Q: What surface does the nanobody cover on this target, a ricin B lectin domain-containing protein from Streptomyces?
The target sequence is: MAPIIPDGDYWIRNAAFEDLYVDLSGNSTAPNTPICGWELHKGANQKWHVTTTNGVNQYVIKSAAGDAFISQSDIRIYPPQIAGQPVPLQWSIEPVGENLFRIAFVYANGVITLPSNRKGTQLNLEEWIGERNQKWLFESA
The starting nanobody is: QVQLQESGGGLVQAGGSLRLSCAASGSISSKNLAGWYRQAPGKQREFVAISWKETIMYAGSVKGRFTISRDNAKNTVYLQMNSLEPEDTAVYYCNVIKGLWLYWGQGTQVTVSA

Predicted structure:
């Protein structure tokens, strides 16, 4: 049975860098705030409201810190960077192993990737190649 | 790189209709997600509609009144807005996802008078 992420709150952990979680930098909801890998401290900026939308396996991911959604930064550098934005963006969350998921641009090749184990590294959007740093665990918060 | 330009906005009385167009500077196809968002003064930009292949989704507040469509030969996305209400007053933005990038247009103003 293909697992589906139930609506709820989650700590989102990287599968390659297992001590690093998706973190809204500085607990800020300002547009283009970097979303980074950080050690778990369970603050609101690491708690994510994951909610299904009208589409199959499509979700909006909102910070518990406020009106910031996981989205793409407006800053045009390659690879595209992941940032908090006030506008919801739909993501496809798809199983890619036992309790492992990728977080993909809806209907495109890009997946949310943590490119380094250094805490504070901003997540980016890279083409799917199946490496563990493109895989995530959703742990009930 | 894709540049998007919306047009077709304007002033219309409640109950009226408008058709918005979003012309893309580069090739887009049904494989590229295209959508419409809107932003009223003092509010956050909100989802209106998206189209990708056979998938079409609408915000609940516009379902049944608005229709998204595409003419891929002309690289153009449309939003047909019927039964307009004053609450539909906003700047309307189109967007496209192509490759790894999300693109936005500059917006077109729609004003619905009572």
């Amino acid at each position: 049975m293909a697992p589906i992420i139930p609506d709820g709150d989650y700590w989102i952990r990287n599968a390659a860098f297992e001590d690093l979680y998706v973190d809204l930098s500085g607990n800020s909801t300002a547009p283009n705030t970097p979303i980074c890998g950080w050690e778990l401290h369970k603050g609101a900026n690491q708690k994510w409201h994951v909610t299904t939308t009208n589409g199959v396996n499509q979700y909006v991911i909102k910070s518990a810190a406020g009106d910031a959604f996981i989205s793409q930064s407006d800053i045009r550098i390659y690879p595209p960077q992941i940032a908090g934005q006030p506008v919801p963006l739909q993501w496809s969350i798809e199983p890619v192993g036992e309790n492992l998921f990728r977080i993909a641009f809806v209907y495109a090749n890009g997946v949310i990737t943590l490119p380094s184990n250094r805490k504070g590294t901003q997540l980016n959007l890279e083409e799917w190649i199946g490496e563990r740093n493109q895989k995530w665990l959703f742990e009930s918060a | 790189q894709v540049q998007l330009q919306e047009s077709g906005g304007g002033l219309v009385q409640a109950g009226g209709s408008l058709r918005l167009s979003c012309a893309a500077s580069g090739s887009i196809s049904s494989k590229n997600l295209a959508g419409w968002y809107r932003q009223a003064p003092g509010k956050q930009r909100e989802f209106v509609a998206i189209s990708w292949k056979e998938t079409i989704m609408y915000a609940g507040s516009v379902k049944g009144r608005f229709t998204i469509s595409r003419d891929n030969a002309k690289n153009t996305v449309y939003l047909q807005m019927n039964s307009l209400e004053p609450e539909d007053t906003a700047v309307y933005y189109c967007n496209v996802i192509k490759g790894l990038w999300l693109y936005w247009g500059q917006g077109t103003q729609v004003t619905v008078s009572a």

A: It covers several loops and the strands beside them. Binder L33 and I97 meet the target's hydrophobic F105–Y107 stretch, CDR3 lies against target Q72, Y78, P80 and L125–E127, CDR2 reaches target N54 and Y107, and the framework rests on target V87. Numbering is sequential along each chain, with no antibody scheme applied. All structures and binding effects here come from computation rather than measurement. Each trial makes substitutions in the template, meaning the best design so far.

Q: In the first trial, how do L33I, M57F and L102P change affinity for the target?

A: They are predicted to lower it sharply, and the variant has no reliable placement. In the template, L33 touches target V106 and Y107, M57 touches target N54, and the backbone of L102 hydrogen-bonds to target Q72 and R76. Proline lacks a backbone NH and could disrupt that bonding, but its effect cannot be separated from the others.

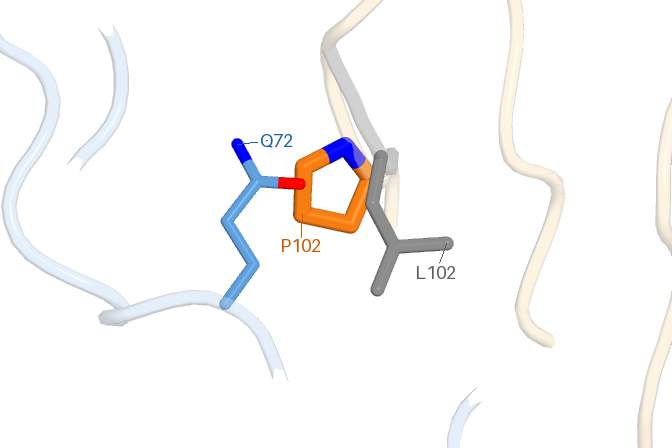
L102P beside target Q72, with the old side chain gray, the new one orange and target residues blue. Throughout, dashed lines are the polar contacts of just the one model drawn; the description keeps to bonds found in a majority of the models.

Q: Say whether L100I with Y103R raises binding.

A: It doesn't; predicted binding falls steeply. In CDR3, L100 nestles among target Y78, P80 and L125–E127, while Y103 grazes target R76. An arginine there might repel R76, but the modelled complex is too uncertain to show new contacts.

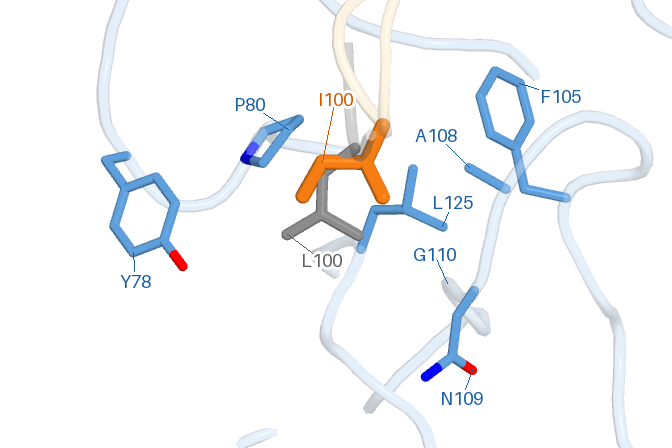
L100I with target Y78, P80, F105 and L125.

Q: Suppose I50K is introduced. What happens to binding?

A: It likely improves. I50 in CDR2 only brushes target Q90, whereas lysine hydrogen-bonds to it. A long side chain with a polar tip plausibly suits that glutamine better than a short hydrophobic one. Binder W101 also gains contact with target Y78, and Y103 with target R76. K50 joins the template.

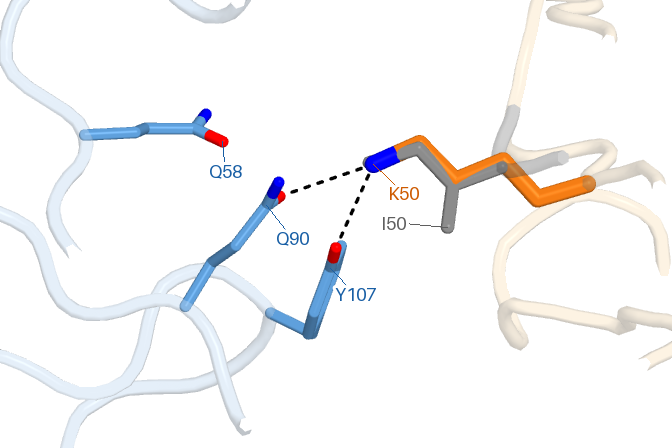
I50K with target Q58, Q90 and Y107.

Q: Is the combination of W52H, K53E and A59S deleterious to binding?

A: No; it is predicted to be advantageous. Among these CDR2 positions, the smaller H52 keeps target Y107 but gives up V106, position 53 has no lasting contact either way, and S59 newly grazes target N54. Binder K50 adds a hydrogen bond to target Q58, though some packing is lost, including binder Y37 against target V87. No single substitution can take the credit, and all are carried forward.

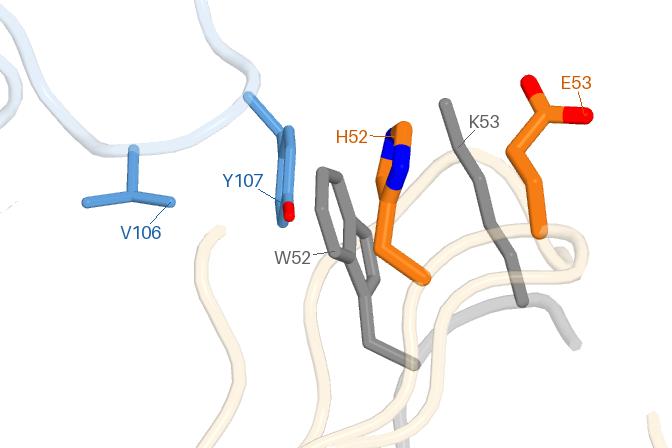
W52H and K53E with target V106 and Y107.

Q: Do M57I and Y58T do anything to binding at all?

A: Yes, they strengthen it greatly in the prediction. M57 lies against target G55 in the current template, while I57 sits against N54. Position 58 stays clear of the target before and after. Branched side chains might steady this end of CDR2, but the contacts hardly explain so large a gain. Both enter the template.

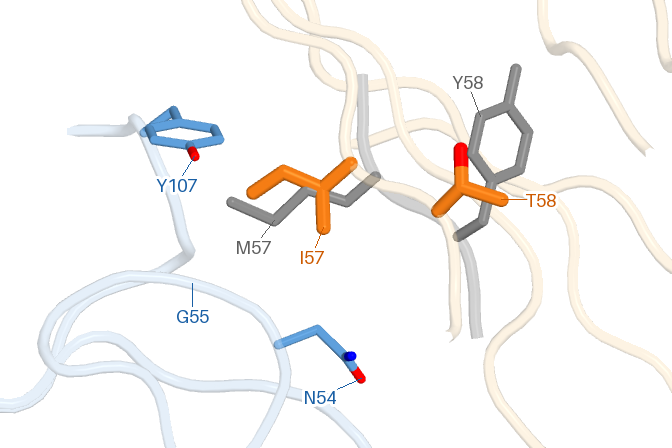
M57I and Y58T with target N54, G55 and Y107.

Q: How do I97T and L100M change affinity?

A: They probably lower it a great deal. T97 still touches target F105, but brings a hydroxyl to a hydrophobic contact. M100 keeps the backbone bond to target Q72, yet trades L125 and E127 for G110. Binder K50 also loses the template's hydrogen bond to the target N54 backbone. Either substitution could be responsible.

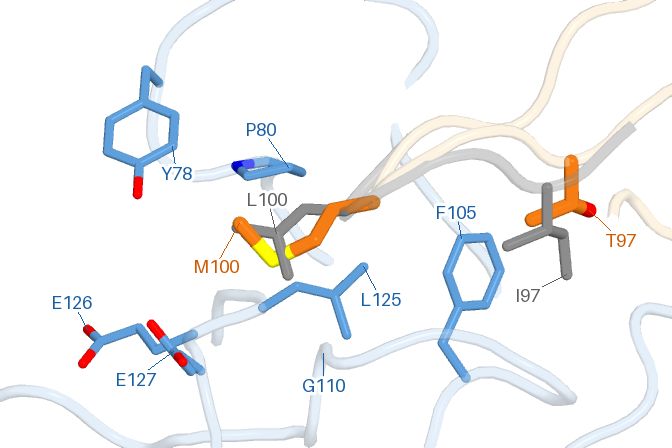
L100M and I97T with target Y78, P80, F105 and L125.

Q: Say whether S59G, G99A and L102Y raise binding.

A: They don't; it is expected to drop markedly, with no dependable arrangement of the complex. S59 and G99 lightly touch target N54 and F105 respectively, and L102 now leans on target L89. Alanine could restrict the CDR3 backbone or tyrosine could crowd its site, but both ideas are conjecture.

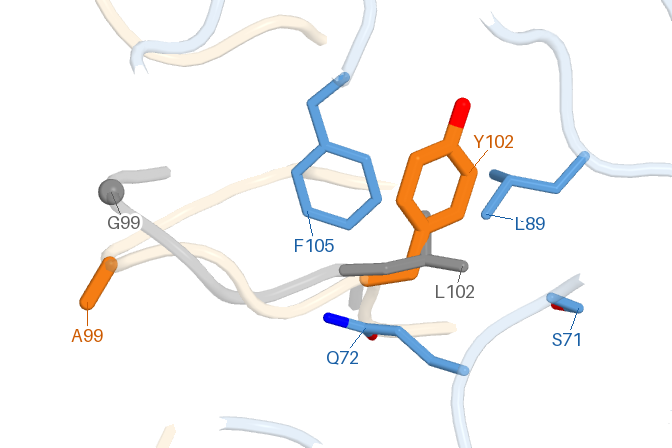
L102Y and G99A with target S71, Q72, L89 and F105.

Q: Suppose L100I is introduced alone. What happens?

A: Probably little change at all. Isoleucine keeps the backbone bond to target Q72 and the contacts with Y78, P80, L125 and E127, dropping only E126. A hydrophobic side chain of the same size apparently serves about as well. This points toward Y103R as the trouble in the second trial, although the template has since changed. L100 stays.

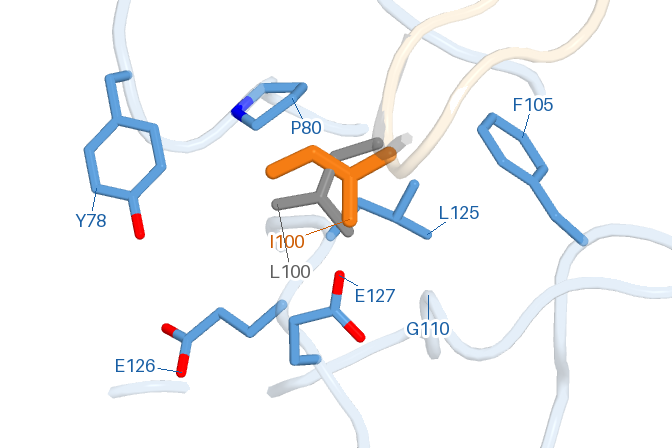
L100I with target Y78, P80, L125, E126 and E127.

Q: Is I97V deleterious to binding?

A: Yes, strongly so in the prediction. Valine, just a carbon shorter, still reaches target F105. However, binder L33 loses target V106, binder Q44 loses target P88, and binder K50 loses its bond to the target N54 backbone. Isoleucine's extra bulk may set how the whole nanobody sits, which would also fit the earlier result with the smaller threonine.

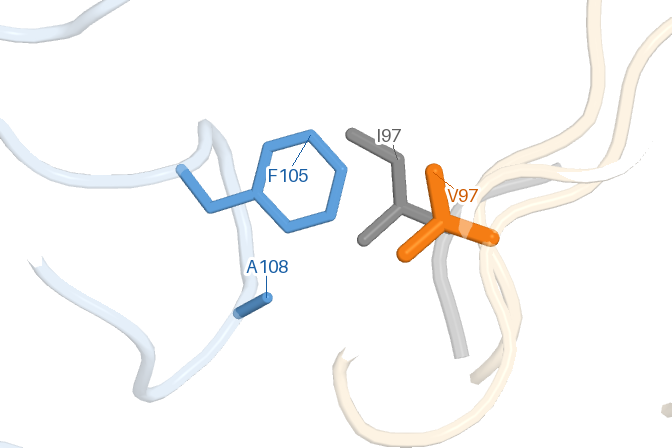
I97V with target F105 and A108.

Q: Do L33D and L100F do anything to binding?

A: Yes, they weaken predicted binding considerably. L33 in CDR1 lies against target V106 and Y107, while aspartate only skims V106; a charge seems poorly suited to this hydrophobic patch. F100 exchanges target L125 and E126 for N109 and G110, and binder K50 loses its bonds to target N54 and Q90. The blame cannot be divided, and the template stands.

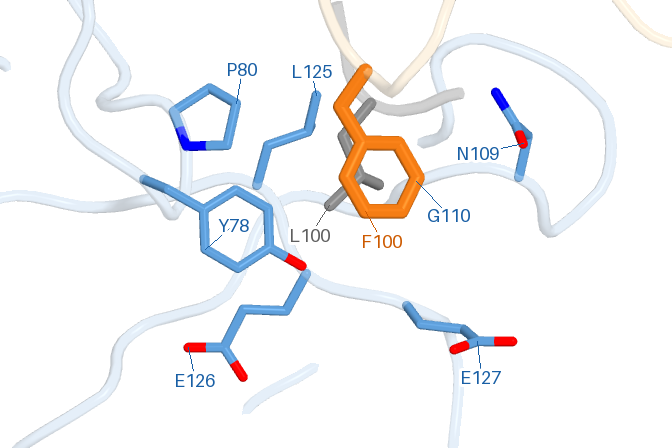
L100F with target Y78, P80, N109, G110 and L125.

Q: How do the reversions K50I, H52W and S59A change affinity?

A: They probably reduce it substantially. K50 hydrogen-bonds to target Q58, Q90 and the N54 backbone, which isoleucine's side chain cannot do. W52 regains target V106, and A59 loses its light contact with target N54. Given the earlier gain from I50K alone, losing lysine is a likely contributor.

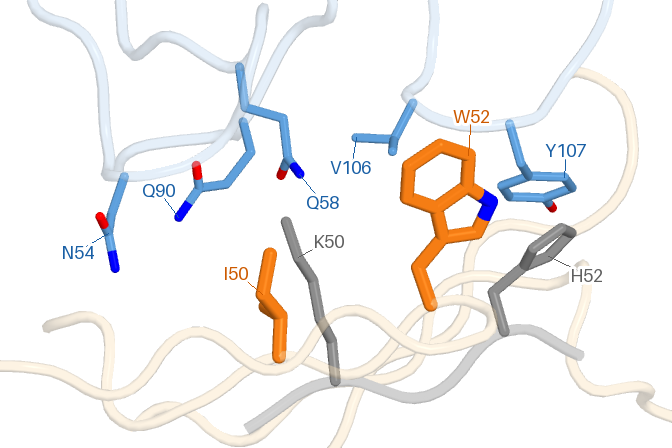
K50I and H52W with target N54, Q58, Q90, V106 and Y107.

Q: Say whether L33Y with L102A raises binding.

A: It doesn't; modelled binding is much weaker. Y33 keeps target Y107 but loses V106. A102 retains the backbone bond to target Q72, but touches F105 in place of L89. Binder K50 turns from target N54 and Q90 toward Y107. Enlarging one leucine and shrinking the other may reseat the binder.

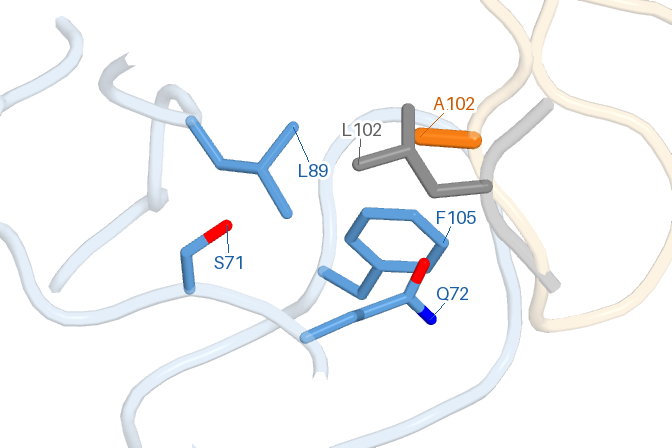
L102A with target S71, Q72, L89 and F105.

Q: Suppose S59R, I97R and L102V are introduced. What happens?

A: Binding probably weakens severely, and no trustworthy complex emerges. Long, charged arginines replace a serine near target N54 and the isoleucine against target F105, while valine shortens the side chain meeting target L89. R97 seems a poor match for its hydrophobic site, but is not tested alone.

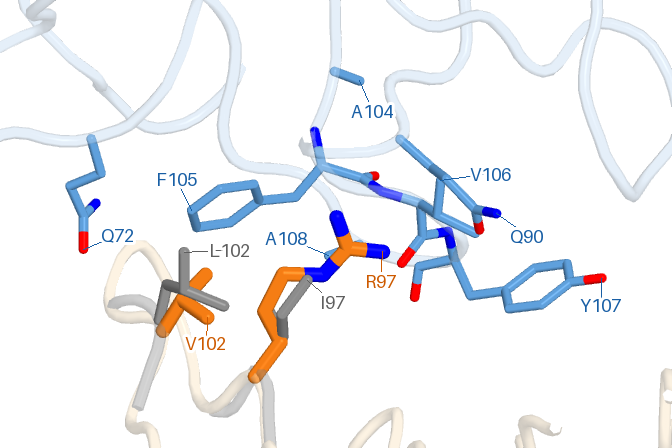
L102V and I97R, laid onto the earlier design's pose, with target Q72, Q90, F105 and Y107.

Q: Is the set H52L, I57N and L100F deleterious?

A: Yes, predicted to be very deleterious. It removes the ring beside target Y107, puts a polar side chain against target N54, and enlarges the residue next to target Y78 and P80. The variant's position on the target is unresolved, so contacts cannot identify the cause.

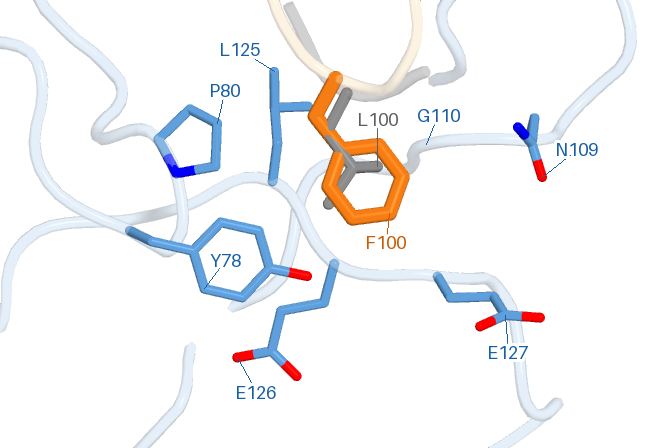
L100F with target Y78, P80, G110 and L125.

Q: Do L33V, S59T and I97M do anything to binding?

A: Yes, they are expected to weaken it greatly. V33 shifts from target V106 and Y107 to F105 and V106, T59 brushes target T53 instead of N54, and M97 still meets target F105. Binder K50 loses the target N54 backbone and gains that of F105. This suggests a shifted fit, with side-chain shape mattering as well as hydrophobicity.

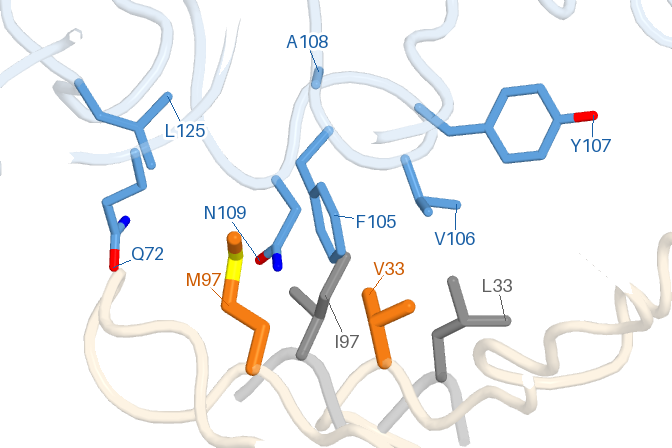
L33V and I97M with target F105, V106 and Y107.

Q: Which design is best overall?

A: The template from the fifth trial, carrying I50K, W52H, K53E, M57I, Y58T and A59S, all in CDR2. It is predicted to bind far better than the start, with a confidently modelled interface.
Its sequence is: QVQLQESGGGLVQAGGSLRLSCAASGSISSKNLAGWYRQAPGKQREFVAKSHEETIITSGSVKGRFTISRDNAKNTVYLQMNSLEPEDTAVYYCNVIKGLWLYWGQGTQVTVSA

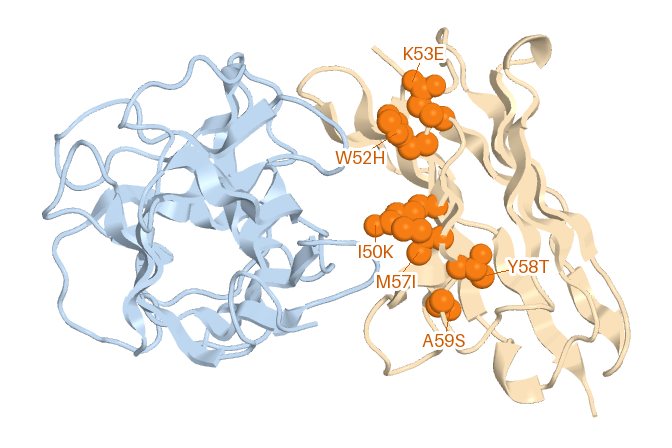
The final complex, with the target pale blue, the binder pale orange and side chains that differ from the start as orange spheres.

Q: What does this target want from a binder?

A: The predictions favor closely fitted hydrophobic side chains beside a polar anchor. Binder position 50 favors lysine, hydrogen-bonding to target N54, Q58 and Q90. Position 97 favors isoleucine against target F105, where even valine is costly. Position 100 accepts leucine or isoleucine against target Y78, P80 and L125.

The favored design also keeps L33 against target V106 and Y107, and L102 against target L89, with the CDR3 backbone bonding to target Q72. Binder W101 meets target Q72 and P80, and the framework covers target V87 and P88. Binder H52 beside target Y107 and I57 beside target N54 are supported only as parts of combinations.

The clearest thing to avoid is shortening I97. On the weaker evidence of grouped substitutions, the predictions also disfavor losing K50, placing charge at 33 or 97, putting methionine or phenylalanine at 100 or arginine at 103, and replacing the leucines at 33 and 102.